The target is a Holliday junction resolvase, an enzyme that cuts four-way DNA junctions. The site combines the strands at the two ends of the chain shown with the end of a helix and the loop that follows it. The binder is a helical miniprotein of 86 residues that meets this surface mainly with its second and third helices. All structures and binding effects described here are computed, and none is measured.

Target sequence: MKIVVYGDPAPQGSKSFKGIHGGHAVLAESSKRVAPWRQDVKLAAEGAIEGCGDPGAWVPMDGPLLLVVVFTLPAPLSLPKRRASYPCKLPDLSKLVRSTEDALTAAGVWKDDARVVECRALKTYPVGTLGAHADALRSPGALIRVFPYLG

Starting binder sequence: SAIERLEELLEELENAEEFDEEIFDKLANVLFAIIQQLNKKAQEKYMKQYMELYKAGENRDFDSVEDFVKKLKKLIKEVKEEKESQ

Predicted structure:
């Protein structure tokens, strides 16, 4: 199954220090960002499932699975004009995969993300940046492909 | 039905002036869903053929669009016949 999602990819389980107010540290969880991202992934996956026709035409995948995902992240305002640029900073790639897998499970793409035996994931800047991956989107989001793992 | 949706997408793919990746992606999703409805023996047989055609379509690894669509139609016909026989 191939799913294209637009939105701001967000990591699972990240926290951010926001400052001190009234003598207490204030932490803002990146969960505020992860909930919208998971909703965007879930809605796109449900749309792909609905696009298969009849209600219940899609049976959640239950075999060993291969997950392939390309995350397109927002480009910084300034990038080198003569060198390829890669998102080698937060968010961590593995945490982006984690939040995305949770949303795919909630959408009913597969029975359980534990079925994934191989994951191929990368982060890239959008189409038009020097060094953008061939599967980069023109705006932030993810290109997601799920296959049976054929050993 | 999923079969009716598959046939609509196949017609759209055939009528496009050139190979339309968005139509192919949608068709591939529907075909995958139908293959999953088959018994396990049939799933194993047709999923292997599906994966070969999917990779060819994604990589434009075919001699011509017409030859690729002919192979795709053959797989679709076999999958439909298998589903009707179950």
């Amino acid at each position: 199954m191939k799913i294209v999602v637009y939105g701001d990819p967000a990591p699972q389980g990240s926290k951010s220090f926001k400052g001190i107010h009234g003598g207490h540290a204030v932490l803002a969880e990146s969960s505020k960002r992860v909930a919208p991202w998971r909703q965007d992934v879930k809605l796109a996956a449900e749309g792909a499932i609905e696009g298969c026709g009849d209600p219940g035409a899609w049976v959640p995948m239950d075999g060993p699975l291969l997950l392939v995902v390309v995350f397109t992240l927002p480009a910084p305002l300034s990038l080198p004009k003569r060198r390829a640029s890669y998102p080698c900073k937060l968010p961590d790639l593995s945490k982006l995969v984690r939040s995305t897998e949770d949303a795919l499970t909630a959408a009913g793409v597969w029975k359980d993300d534990a079925r994934v035996v191989e994951c191929r994931a990368l982060k890239t800047y959008p189409v038009g940046t020097l060094g953008a991956h061939a599967d980069a989107l023109r705006s932030p989001g993810a290109l997601i492909r799920v296959f049976p793992y054929l050993g | 039905s999923a079969i009716e949706r598959l046939e609509e997408l196949l017609e759209e793919l055939e009528n496009a002036e050139e190979f339309d990746e968005e139509i192919f992606d949608k068709l591939a999703n529907v075909l995958f869903a139908i293959i999953q409805q088959l018994n396990k023996k049939a799933q194993e047989k047709y999923m292997k053929q599906y994966m070969e055609l999917y990779k060819a379509g994604e990589n434009r690894d075919f001699d011509s669009v017409e030859d690729f669509v002919k192979k795709l139609k053959k797989l679709i016909k076999e999958v439909k016949e298998e589903k009707e026989s179950q």

Each trial makes one edit to the incumbent, the best design so far, which at the outset is the starting binder.

What happens with V30A, in the binder's second helix? Predicted binding is unchanged, and the edit is not kept. Valine rests against target C52 at the end of a helix, and alanine still reaches it, while binder R5 gains a contact with target G53. A single methyl group seems to be enough for this small nonpolar contact.

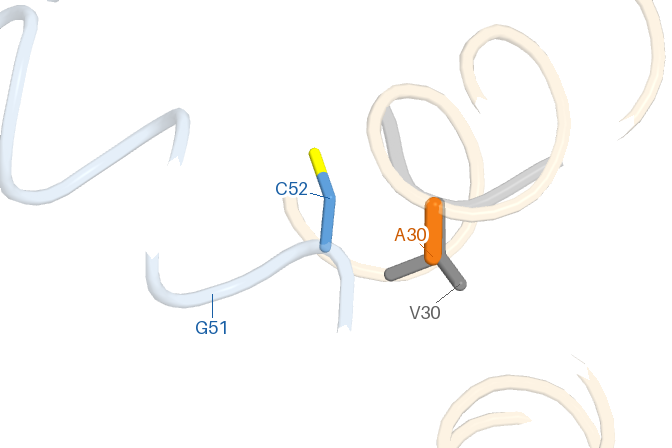
V30A beside target G51 and C52, with the old side chain in gray, the new one in orange and the target's residues in blue. Here and below, any dashes link polar atoms that lie close in one sampled model; only those that persist from model to model count as bonds in the text.

How does A2V, in the first helix, compare? The two designs score about alike, so the incumbent stays. Alanine only grazes target C52, G53 and A57. The larger valine settles against A57, and binder R5 gains a hydrogen bond to the backbone of target G51. These additions lie at the rim of the site, which may be why they count for little.

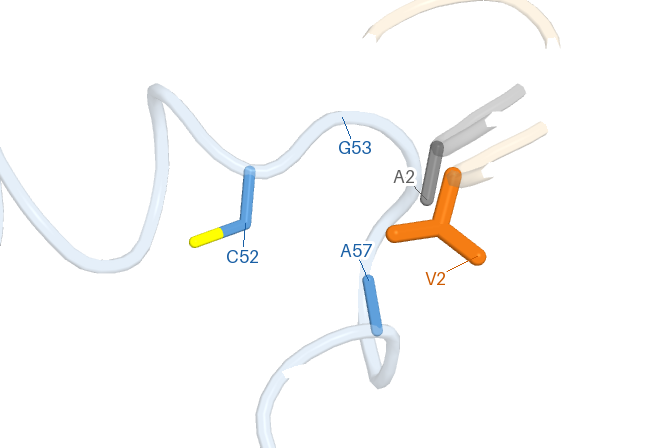
A2V with target C52, G53 and A57.

What does M51G do in the third helix? It is expected to hurt, and is discarded. Methionine lays its flexible, nonpolar side chain on target F147 and L150. With glycine, the binder can no longer be placed reliably, so the new contacts are unknown. Losing the hydrophobic cover is a likely cause, though glycine also tends to loosen a helix.

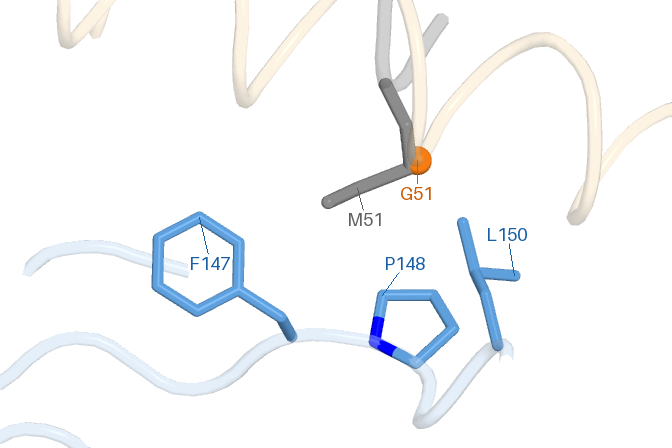
M51G with target F147, P148 and L150.

What follows from N29E, in the second helix? Predicted binding is sharply reduced, and asparagine stays. Binder N29 lies against target M1 and hydrogen bonds to the backbone of K2, while the glutamate version yields no dependable model of the complex. Glutamate is longer, carries a charge and cannot donate a hydrogen bond, so it probably cannot meet that backbone as the short amide does.

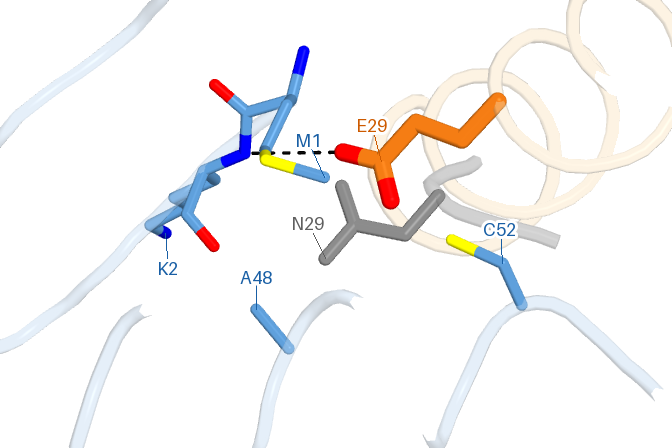
N29E with target M1, K2, A48 and C52.

How does the design respond to E17D, in the loop between its first two helices? Predicted binding holds level, and the incumbent remains. Neither glutamate nor aspartate makes a lasting contact with the target. The edit preserves the negative charge and shortens a side chain away from the interface, so there is presumably little for the target to sense.

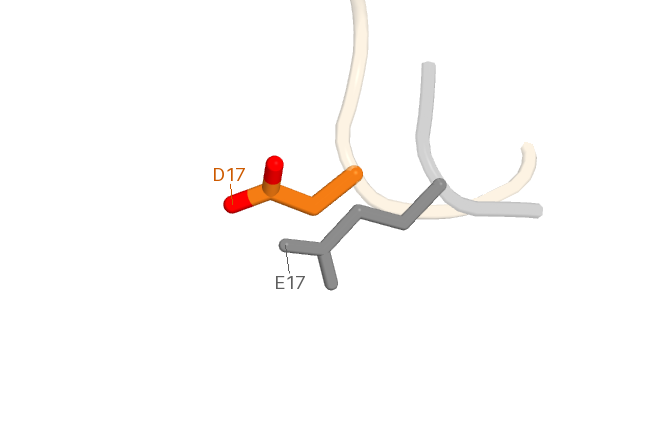
E17D, with no target residue near enough to be drawn.

What is the effect of Q37R, late in the second helix? It is expected neither to help nor to hurt, and is set aside. Glutamine hydrogen bonds to the backbone of target A57. Arginine bonds to the backbone of neighbouring G56 instead and leans on V59, and binder E58 adds a contact with target K2. One link to the target's loop appears to be traded for another of similar worth.

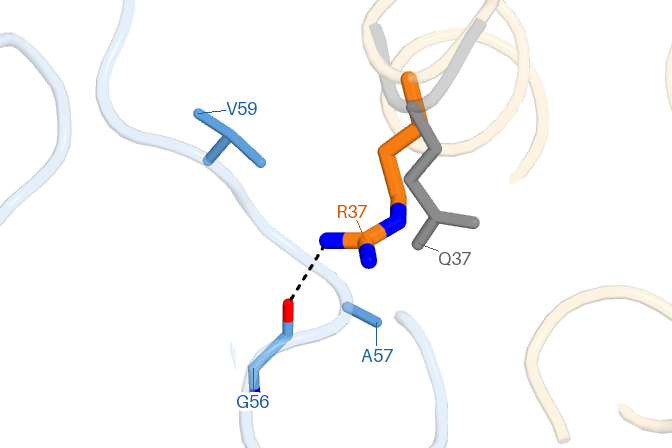
Q37R with target G56, A57 and V59.

Where does N29G leave the design? It is far inferior by the score, so the incumbent holds. Glycine has no side chain to touch target M1 or bond to the backbone of K2, and the binder's placement becomes uncertain. Since glutamate also fares badly here, an unwelcome charge cannot be the whole explanation. The two results suggest that asparagine's particular reach and hydrogen bonding matter.

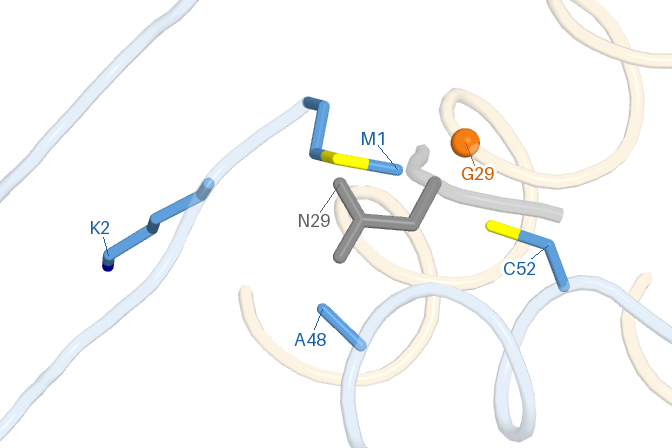
N29G with target M1, K2, A48 and C52.

What comes of Y54I, in the third helix? Predicted binding is essentially the same, and tyrosine is retained. Its ring sits against target F147, whereas the shorter, branched isoleucine has no consistent contact with the target. This aromatic contact seems dispensable in the current design, perhaps because binder M51 also covers F147.

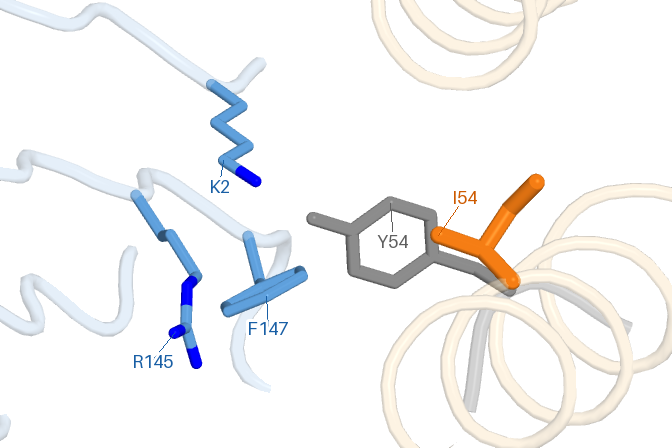
Y54I with target K2, R145 and F147.

What about S1N, at the start of the binder's chain? The score puts it level with the incumbent, which stays. Serine hydrogen bonds through its backbone to target D54, and asparagine does the same. A main-chain bond needs no particular side chain in principle, and one small polar residue apparently stands in for another.

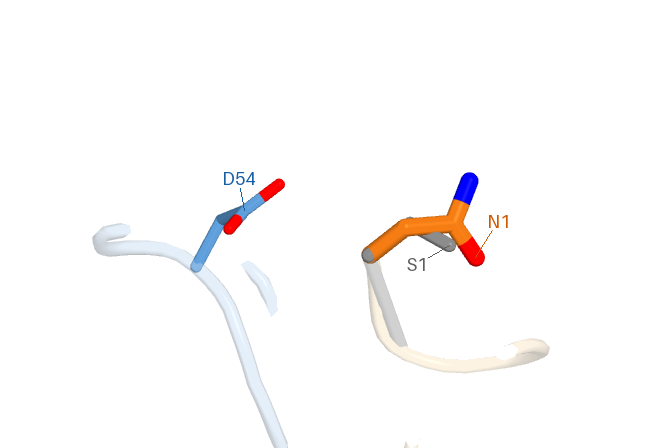
S1N with target D54.

How does Q37L fare? Predicted binding hardly moves, and the edit is not adopted. Leucine gives up glutamine's hydrogen bond to the backbone of target A57 and only brushes A57 and V59. With glutamine, arginine and leucine all performing alike, a hydrogen bond from binder position 37 looks optional, possibly because water can satisfy the loop just as well.

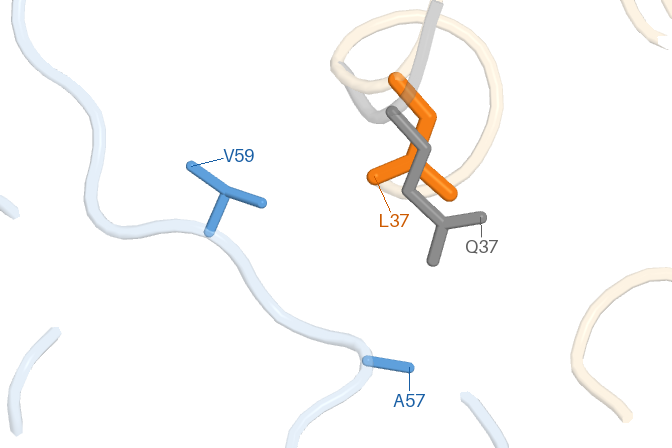
Q37L with target A57 and V59.

What does S1V bring? Predicted binding is reduced, so serine stays. The backbone hydrogen bond to target D54 disappears, and valine rests on G53 instead. Serine and asparagine both keep that bond, which suggests that a branched, nonpolar side chain shifts the binder's tip away from the acidic residue, with too little packing to make up for it.

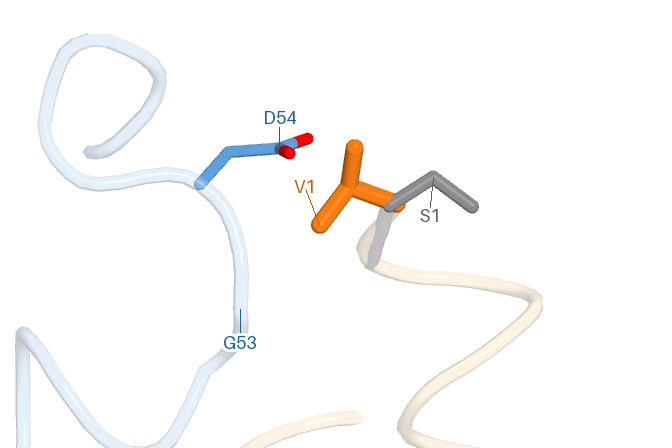
S1V with target G53 and D54.

What happens with F32Q, in the middle of the second helix? It is expected to help greatly, and the edited design becomes the incumbent. Phenylalanine sits among target W58, M61 and P148. Glutamine keeps the W58 contact and hydrogen bonds to the backbones of target M1 and V146. Nearby, binder Q36 exchanges its hydrogen bond to the V59 backbone for contact with W58, and binder Y50 comes to rest on target F147.

Although hydrophobic side chains surround this spot, it also offers main-chain polar groups that a phenyl ring cannot satisfy. An amide can both donate and accept hydrogen bonds, and bridging two target strands in this way is a plausible source of the gain.

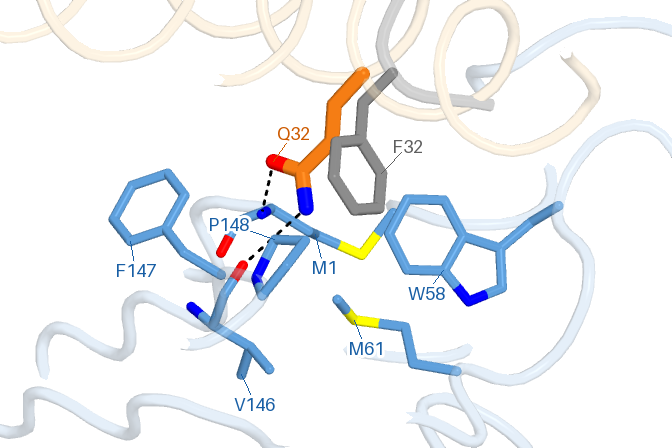
F32Q with target M1, W58, M61, V146, F147 and P148.

How does V30W compare with this incumbent? It is much inferior by the score and is dropped. In place of valine's contact with target C52, tryptophan presses on I49, A57 and W58 and hydrogen bonds to the I49 backbone. Binder R5 and K26 gain salt bridges to target E50. However, binder Q32 and Q36 lose touch with target W58, and binder A33 with C52. Alanine is tolerated here on the starting design, so bulk is the likely problem: the large ring seems to disturb its neighbours' fit, and its new contacts do not compensate.

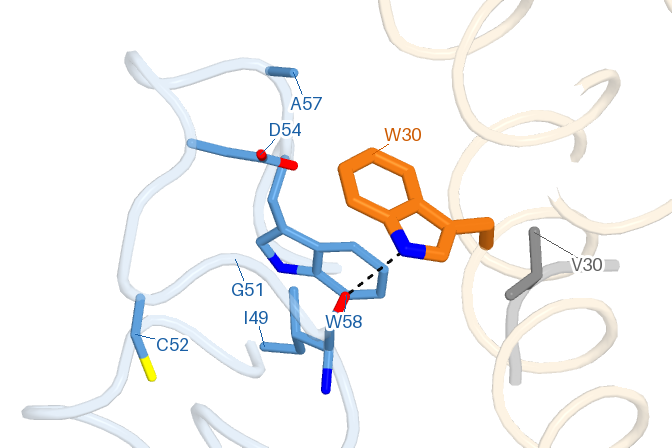
V30W with target I49, G51, C52, D54, A57 and W58.

What does Y50F do in the third helix? Predicted binding is improved, and the edit joins F32Q in a new incumbent. Both rings lie against target F147, and after the edit binder Q32 touches F147 too. The only chemical difference is the loss of a hydroxyl group, which has no hydrogen bond to the target. Removing it may suit this nonpolar surface and allow a closer fit.

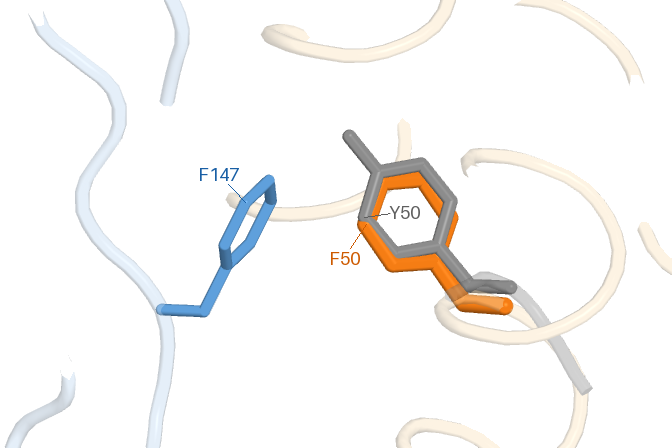
Y50F with target F147.

What results from A33L, in the second helix? The edit is expected to hurt badly, so alanine remains. Leucine touches the same target residues, C52 and W58, and binder R5 gains contacts with C52 and G53 and a hydrogen bond to the G51 backbone. Yet binder Q32 and Q36 both part from target W58, and binder Q37 loses its bond to the A57 backbone. The larger side chain probably acts as a wedge where alanine lets the helix lie close.

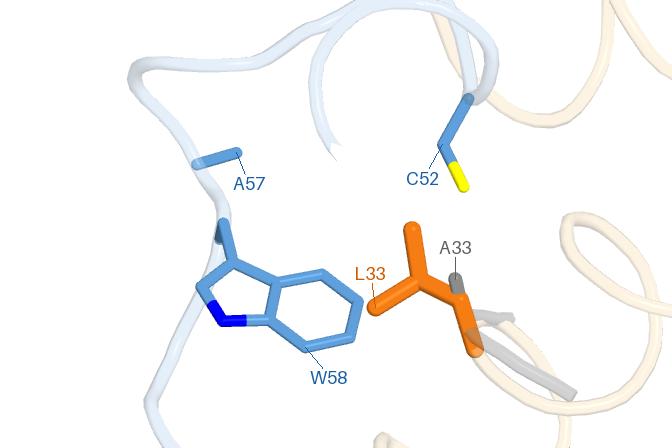
A33L with target C52, A57 and W58.

How does the design respond to Q32G? Predicted binding is greatly reduced, and glutamine stays. Glycine can supply neither the hydrogen bonds to the backbones of target M1 and V146 nor the packing against W58 and F147, and no trustworthy bound arrangement emerges. This suggests that glutamine's advantage over phenylalanine comes from what the amide contributes, beyond simply removing a bulky ring, although glycine may also weaken the helix.

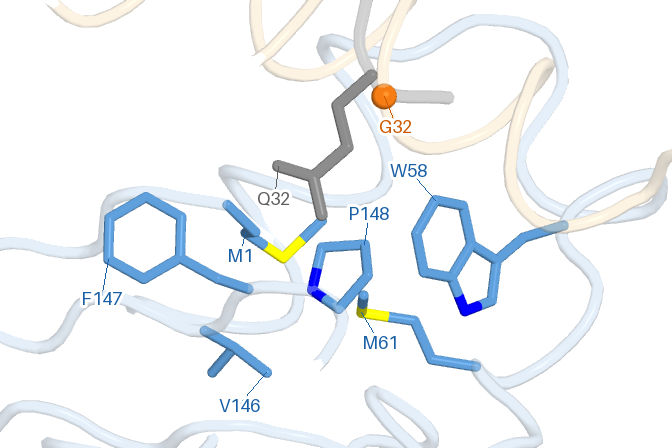
Q32G with target M1, W58, M61, V146, F147 and P148.

The best design overall is the starting binder with F32Q/Y50F. It is far superior to the start by the score, and its interface is modelled with confidence.

Final binder sequence: SAIERLEELLEELENAEEFDEEIFDKLANVLQAIIQQLNKKAQEKYMKQFMELYKAGENRDFDSVEDFVKKLKKLIKEVKEEKESQ

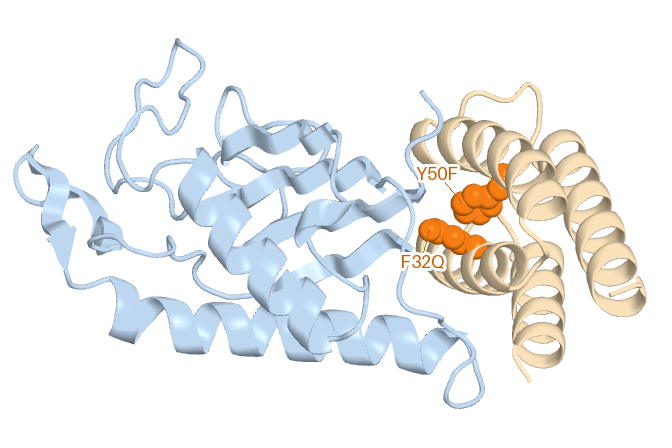
The whole final complex, with the target in pale blue, the binder in pale orange and the side chains of F32Q/Y50F as orange spheres.

What does this target want from a binder? The predictions favor two amides on the second helix that hydrogen bond to the target's backbone: binder N29 to K2, and binder Q32 to M1 and V146. Beside them, they favor alanine at binder position 33 and valine or alanine at 30, apparently letting the helix sit close to target C52 and W58. On the third helix, they favor nonpolar cover for target F147 and L150, supplied by binder F50 and M51. Binder position 1 does better with a small polar residue that preserves the backbone bond to target D54.

Binder D25 and E58 form modelled salt bridges with target K2, and E58 with R145 as well, but no trial tests their worth. Binder positions 2, 17, 37 and 54 tolerate the edits tried on the starting design, though Y54 has a hydrogen bond to target R145 in the final one. The predictions argue against bulky side chains at binder positions 30 and 33, glycine at 29, 32 or 51, glutamate at 29, valine at 1, and a return to phenylalanine at 32.